# Side-chain swaps in a minibinder against a KTSC domain-containing protein

The target, a KTSC domain-containing protein from Enterobacterales: MENYANKSGDSQVVSFQIDANSIKVRFKNNHVYLYDIRHPGPEHLEKMKELARAGWGLNTYIESEVKTDFSSKVF

The starting binder, 88 residues long: MTVRQKVNILLSKLEKATTKSELKSIYNQINNVKNEMYKRIPGMKDDGLGFTFDELLQDRGRTFAELKSLQREMLEFMLELVDEFLGD

The predicted pose of the binder on its target:
Amino acid sequence: MENYANKSGDSQVVSFQIDANSIKVRFKNNHVYLYDIRHPGPEHLEKMKELARAGWGLNTYIESEVKTDFSSKVF
Amino acid sequence: MTVRQKVNILLSKLEKATTKSELKSIYNQINNVKNEMYKRIPGMKDDGLGFTFDELLQDRGRTFAELKSLQREMLEFMLELVDEFLGD
């Protein structure tokens, strides 16, 4: 996984792994969720990839727009 | 057995699995090992958001190959956590 820059300094996101059709996100509590084109869908997925690379706003976006609509729980 | 030993056994069983029933059994055993890890690693708790095997298969339409791949990812991440928090 790649480290999340956490430009705000207080994000719960620790790291992520971007693939062609998915993103895995690791949180400080060590949960890892897989998000893909089925859950939450391609528009949310592309926004999540953008925010992950930017290091800003990913956790807030998940909490407000995606919520629990992940495809699977890795851990 | 250590958590590492349990995870490695499950990885071996997973790679040999040819039926959904075998995958269901392995999935349940993965969850048992995850619960052991929740107890041993400070601040690590189950959030109650996981899917059962039947939910993944029936409600979310996962194929055999997708379920096998998911379980491999789960076990590989568990090995990372063993390295970070538990050792051998």

The site lay mostly on the target's strands, taking in Lys24, Arg26, Asn30 to Leu34 and Ser71 to Phe75, along with loop residues such as Arg38, His39 and Phe70. The binder met it with helices 2, 3 and 4 and their connecting loops. All structures and binding effects described here are computed predictions, not experimental findings. Each variant was built on the baseline, the best design up to that point, and compared with it.

## Lys45Arg

The binder's loop residue Lys45, which made a backbone hydrogen bond to the target's His31, was swapped for arginine. The variant was predicted to leave the binder about as able to bind, and the baseline stayed. Arg45 made the same bond, suggesting that a contact through the main chain cared little which basic side chain was attached.

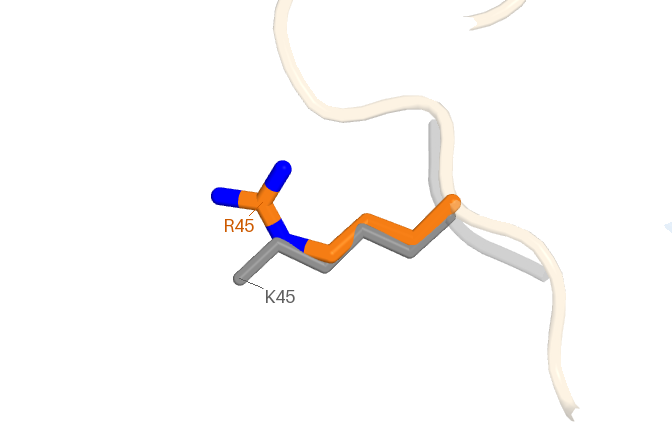
Lys45Arg, with the old side chain in gray and the new in orange; target residues, blue in these close-ups, are too distant to appear here. Throughout, dashed lines are the polar contacts of just the one model drawn; a bond that most other predictions lack is treated as absent in the text.

## Arg60Gln and Leu81Ser

In helix 3, Arg60 hydrogen-bonded to the target's His39 and to the backbone of Phe70 and Ser71. In helix 4, Leu81 rested against the target's Phe75. Swapping them for glutamine and serine had a roughly null predicted effect, and neither swap was kept.

Gln60 traded the arginine's contacts for a backbone hydrogen bond to the target's Arg38, while Ser81 still touched Phe75. New contacts elsewhere, including the binder's Ile41 with Phe75, may have offset the losses.

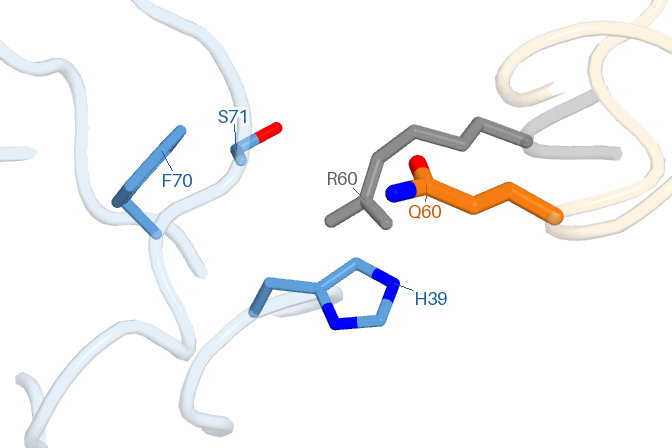
Arg60Gln, shown with the target's His39, Phe70 and Ser71.

## Glu66Leu

Glu66 in helix 4, which formed a salt bridge with the target's Arg38, became leucine. The predicted outcome was essentially no change in affinity, so the baseline stood. Leu66 found no lasting partner on the target. The bridge apparently contributed little, as can happen when water competes for both charges.

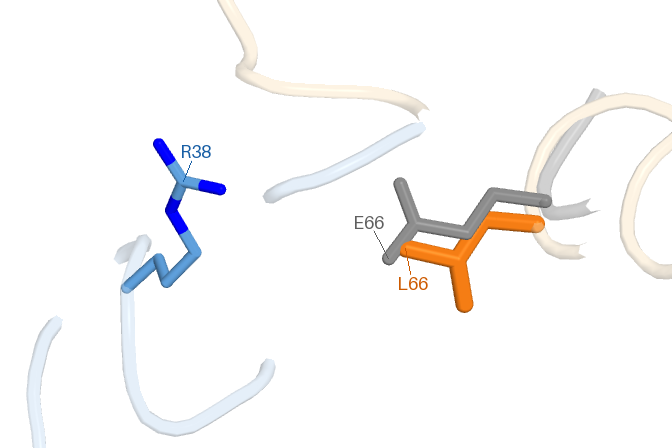
Glu66Leu, shown with the target's Arg38.

## Gly50Asp and Glu73Met

This variant changed the binder's loop residue Gly50, which only grazed the target's Lys73, and Glu73 in helix 4, which formed a salt bridge with the target's Lys24. Together, Gly50Asp and Glu73Met improved predicted binding and became the new baseline.

Asp50 lay against Lys73 and formed a salt bridge with it, while the binder's Asp46 lost its own. Met73 gave up the bridge to Lys24 for nonpolar contact with the target's Leu34. Either the new charge pairing or the added hydrophobic contact could have helped, since the swaps arrived together.

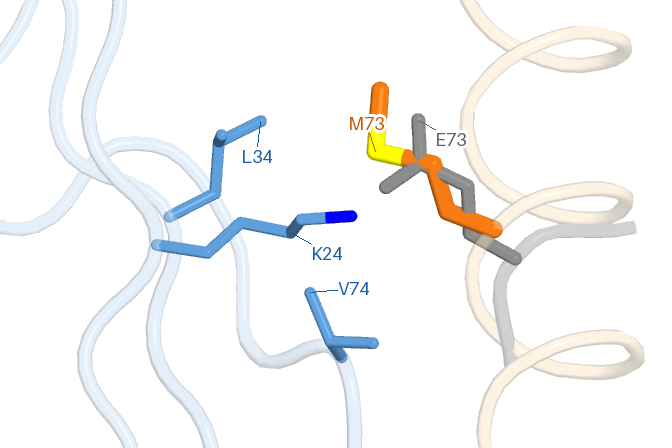
Glu73Met, shown with the target's Lys24, Leu34 and Val74.

## Asp50Tyr

The newly installed Asp50, paired with the target's Lys73, was swapped for tyrosine. This variant was expected to leave the binder less able to bind and was dropped. Tyr50 hardly reached the lysine, and nearby the binder's Asp47 and Leu49 lost their close fit with the target's Lys73 and Tyr33, respectively. The bulky ring may have unsettled the loop.

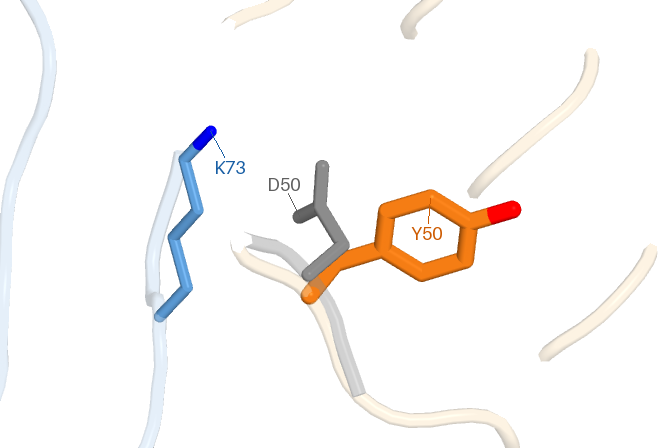
Asp50Tyr, shown with the target's Lys73.

## Leu49Phe

Leu49, in the same loop, sat against the target's Tyr33 and Phe70. Changing it to phenylalanine had a predicted effect close to null, and leucine remained. Phe49 kept Phe70 but touched the target's Thr68 in place of Tyr33, seemingly an even exchange of one contact for another.

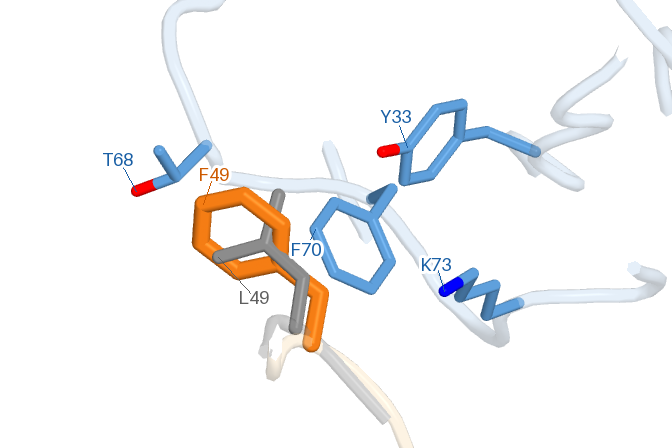
Leu49Phe, shown with the target's Tyr33, Thr68, Phe70 and Lys73.

## Leu49Asn

The same Leu49, beside the target's Tyr33 and Phe70, was next swapped for asparagine. The predicted outcome was a gain of affinity, and this variant became the baseline.

Asn49 stayed against both rings, added a hydrogen bond to Tyr33 and reached the target's Lys73. Tyrosine offers a hydroxyl as well as a ring, and a small amide probably suited that mixed surface better than either hydrophobic side chain had.

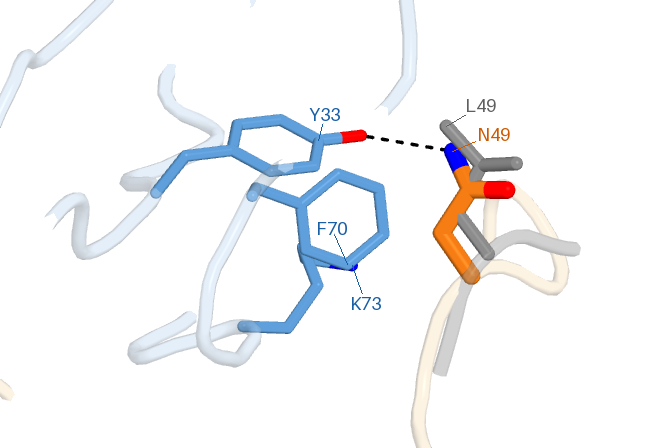
Leu49Asn, shown with the target's Tyr33, Phe70 and Lys73.

## Asp50Ala

Asp50, still in its salt bridge with the target's Lys73, was trimmed to alanine. The swap had no appreciable effect on predicted binding, and aspartate was retained. Ala50 could not form the bridge but remained against the lysine. Read alongside Asp50Tyr, this suggested that a compact side chain mattered more here than a negative charge.

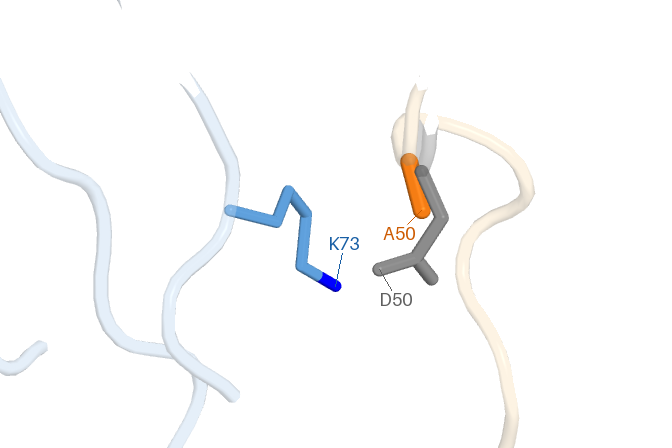
Asp50Ala, shown with the target's Lys73.

## Arg60Lys

Arg60, hydrogen-bonded to the target's His39 and the backbone of Phe70 and Ser71, was swapped for lysine. The binder was predicted to be about as able to bind as before, so the baseline held. Like glutamine earlier, Lys60 lost those bonds and made a backbone hydrogen bond to the target's Arg38. The arginine's network looked elaborate but appeared replaceable.

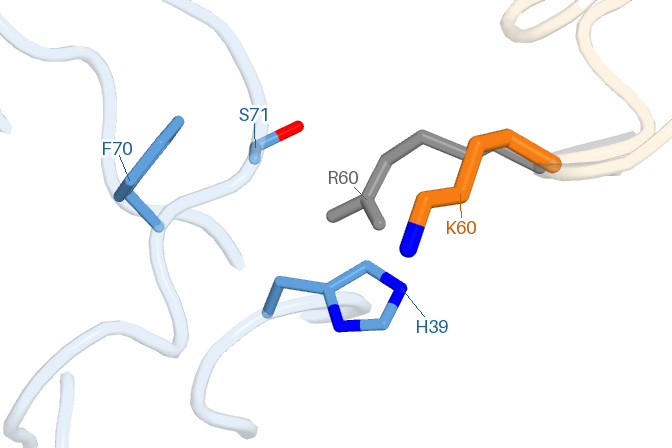
Arg60Lys, shown with the target's His39, Phe70 and Ser71.

## Tyr38Lys

The binder's Tyr38, in helix 2, lay against the target's His31 and Phe75. Its swap to lysine had an unfavorable predicted effect and was not adopted.

Lys38 only brushed Phe75, and the binder's Ile41, Met44 and Asp50 lost contact with the target's Phe75, His31 and Lys73, respectively. A flexible, charged chain was probably a poor substitute for a broad ring that could cover aromatic partners and support its neighbors.

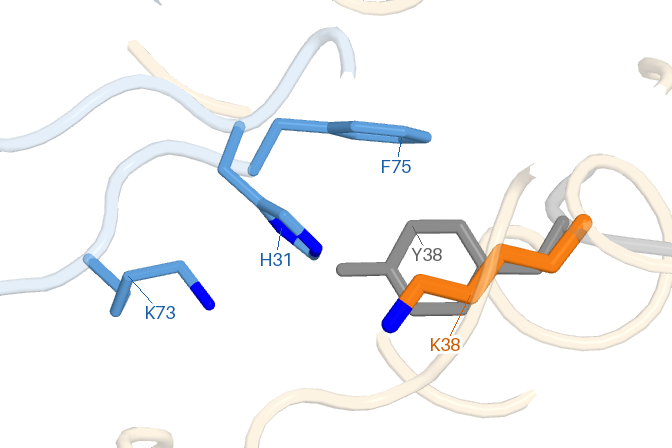
Tyr38Lys, shown with the target's His31, Lys73 and Phe75.

## Phe77Tyr and Glu80Lys

Both swaps fell in helix 4, where Phe77 touched the target's Arg26, Val32 and Phe75, and Glu80 made only glancing contact with its Met1. The predicted outcome for Phe77Tyr with Glu80Lys was a loss of affinity, and both were discarded.

Tyr77 kept the ring's contacts and added hydrogen bonds to the target's Arg26 and Asn30 backbone, while Lys80 had no stable partner. The larger ring may have crowded the interface, or the added positive charge may have been unwelcome near a basic surface. The two effects could not be separated.

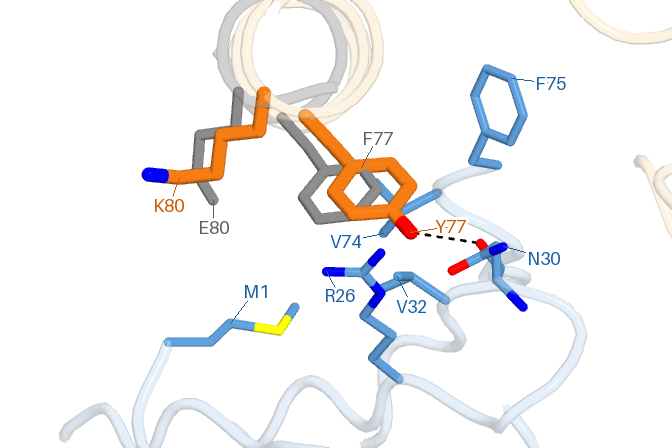
Phe77Tyr and Glu80Lys, shown with the target's Met1, Arg26, Asn30, Val32, Val74 and Phe75.

## Lys34Pro and Ile41Leu

The binder's Lys34 in helix 2 and Ile41 in the following loop both touched the target's Phe75. Together, Lys34Pro and Ile41Leu greatly weakened predicted binding, and the baseline was unchanged.

Leu41 still reached Phe75, but Pro34 did not, and the binder's Asn49 and Asp50 no longer lay against the target's Lys73. Proline lacks the backbone NH needed for helical hydrogen bonding, which made it the likelier cause, although neither swap was tested alone.

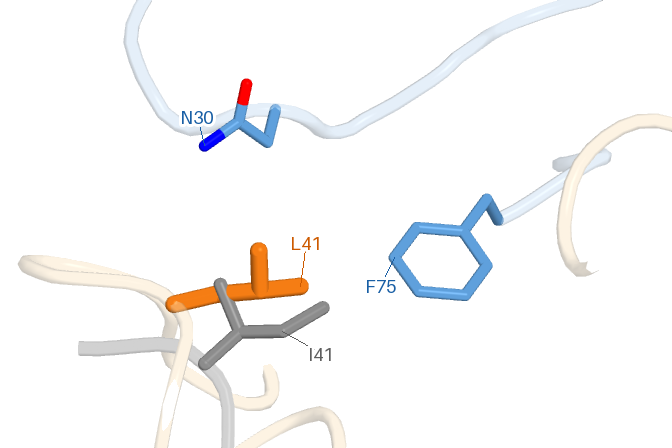
Ile41Leu, shown with the target's Asn30 and Phe75.

## Ile41Val and Glu84Asp

These swaps each removed one carbon, from Ile41 against the target's Phe75 and from Glu84 in helix 4, which formed a salt bridge with the target's Arg26. The variant was expected to leave the binder far less able to bind and was set aside.

Asp84 preserved the bridge, whereas Val41 fell away from Phe75. Contacts with the target's His31, Tyr33 and Val74 also loosened elsewhere. A gap beside Phe75 was a plausible cause, but aspartate's poorer fit to helices could also have contributed.

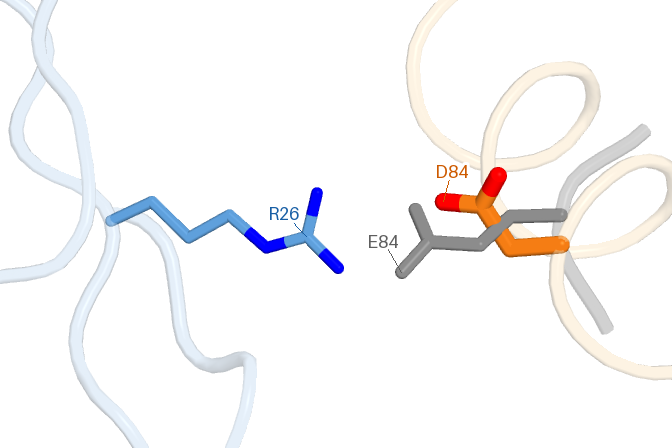
Glu84Asp, shown with the target's Arg26.

## Phe85Tyr

Phe85, near the end of helix 4, leaned on the target's Asn30. The predicted effect of swapping it for tyrosine was about null, so phenylalanine stayed. Tyr85 added a hydrogen bond to Asn30, but contacts elsewhere with the target's Lys73, Val74 and Phe75 slipped, perhaps cancelling any benefit.

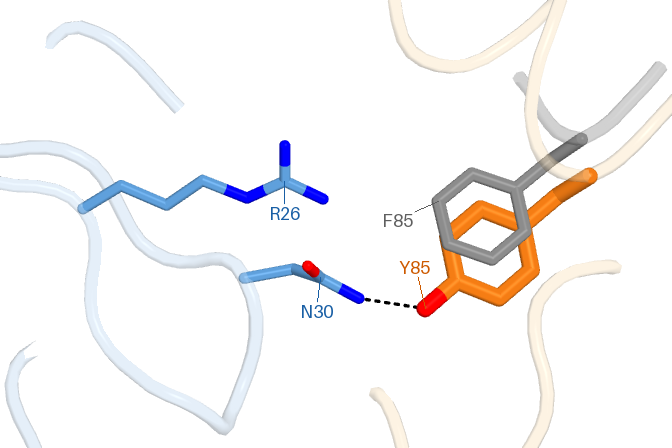
Phe85Tyr, shown with the target's Arg26 and Asn30.

## Gly61Ala

The binder's loop residue Gly61, which made a backbone hydrogen bond to the target's Arg38, became alanine. The prediction was no real change in affinity, and the swap was not carried forward. Ala61 kept the bond, so the loop apparently had room for a methyl group but no use for it.

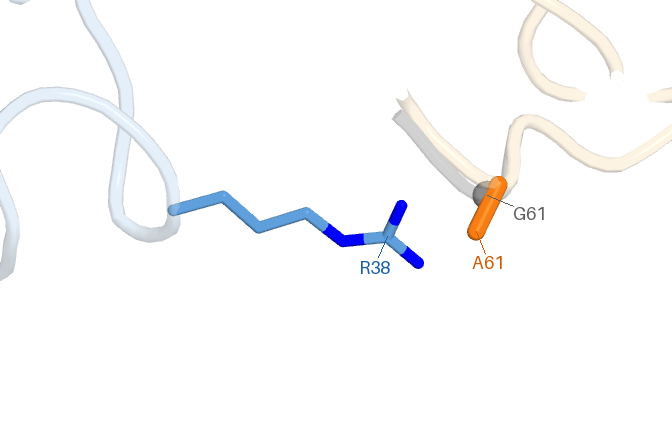
Gly61Ala, shown with the target's Arg38.

## Met74Val

The binder's Met74 in helix 4, which rested on the target's Val74, was swapped for valine. This weakened predicted binding, and methionine was kept.

The new side chain still touched the same target residue, and contacts elsewhere were both gained and lost, so they offered no clear explanation. A short, branched valine may have filled the space less well than methionine, and it is also less suited to a helix.

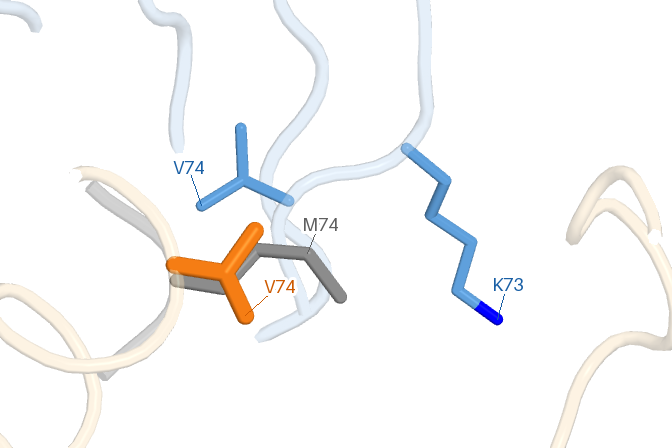
Met74Val, shown with the target's Lys73 and Val74.

## Phe77Val

Phe77 in helix 4, in contact with the target's Arg26, Val32 and Phe75, was swapped for valine. The variant was predicted to leave the binder better able to bind and became the baseline.

Val77 kept Val32 but exchanged Arg26 and Phe75 for the target's Lys24 and Val74. Elsewhere, the target's Lys73 lost touch with the binder's Asn49 but gained a hydrogen bond from Tyr38, a salt bridge with Asp46 and closer contact with Asp47. The smaller side chain may have let the binder settle more snugly, a reading consistent with the earlier tyrosine variant.

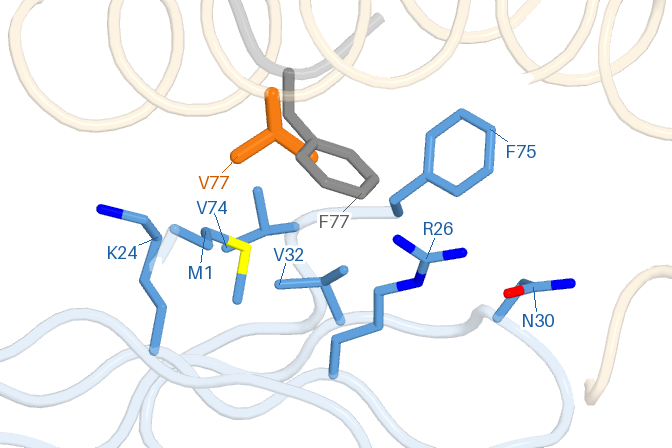
Phe77Val, shown with the target's Met1, Lys24, Arg26, Asn30, Val32, Val74 and Phe75.

## The final design

The best design carried Leu49Asn, Gly50Asp, Glu73Met and Phe77Val. It was predicted to bind far better than the starting binder, and its interface was modelled with confidence.

Its sequence: MTVRQKVNILLSKLEKATTKSELKSIYNQINNVKNEMYKRIPGMKDDGNDFTFDELLQDRGRTFAELKSLQRMMLEVMLELVDEFLGD

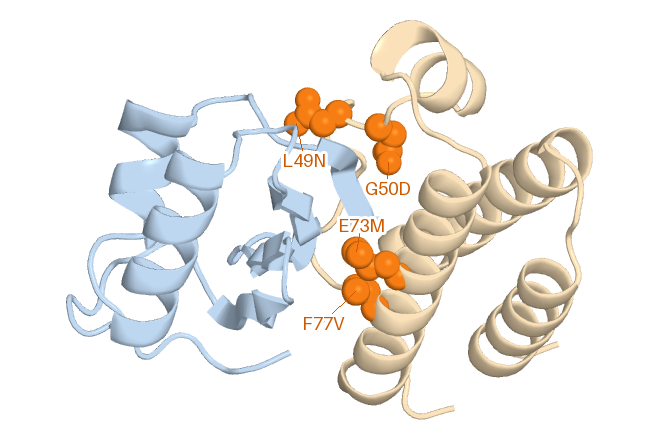
The final complex, with the target in pale blue, the binder in pale orange and the side chains that differ from the start as orange spheres.

## What this target wants from a binder

The predictions favored a close, largely nonpolar wrap around the target's Phe75, supplied by binder residues including Met37, Tyr38, Ile41, Met44 and Met78. They favored a ring over lysine at position 38. The steepest predicted losses came from paired swaps that included proline at 34 or valine at 41, so both are best avoided, though neither was isolated.

Along helix 4, facing the target's Val32, Leu34 and Val74, the preference was for hydrophobic side chains of the right size: long methionine at 74 and small valine at 77. Methionine at 73 fitted this pattern but shared its credit with Asp50.

In the binder's loop facing the target's Tyr33 and Lys73, the predictions favored a hydrogen-bonding asparagine at 49 and a compact residue at 50, where tyrosine should be avoided. The binder's Asp46 and Asp47, never varied, supplied negative charge beside Lys73. Positions 45, 60, 61, 66 and 85 tolerated the swaps tried, so an extra hydrogen bond or salt bridge did not by itself ensure stronger predicted binding.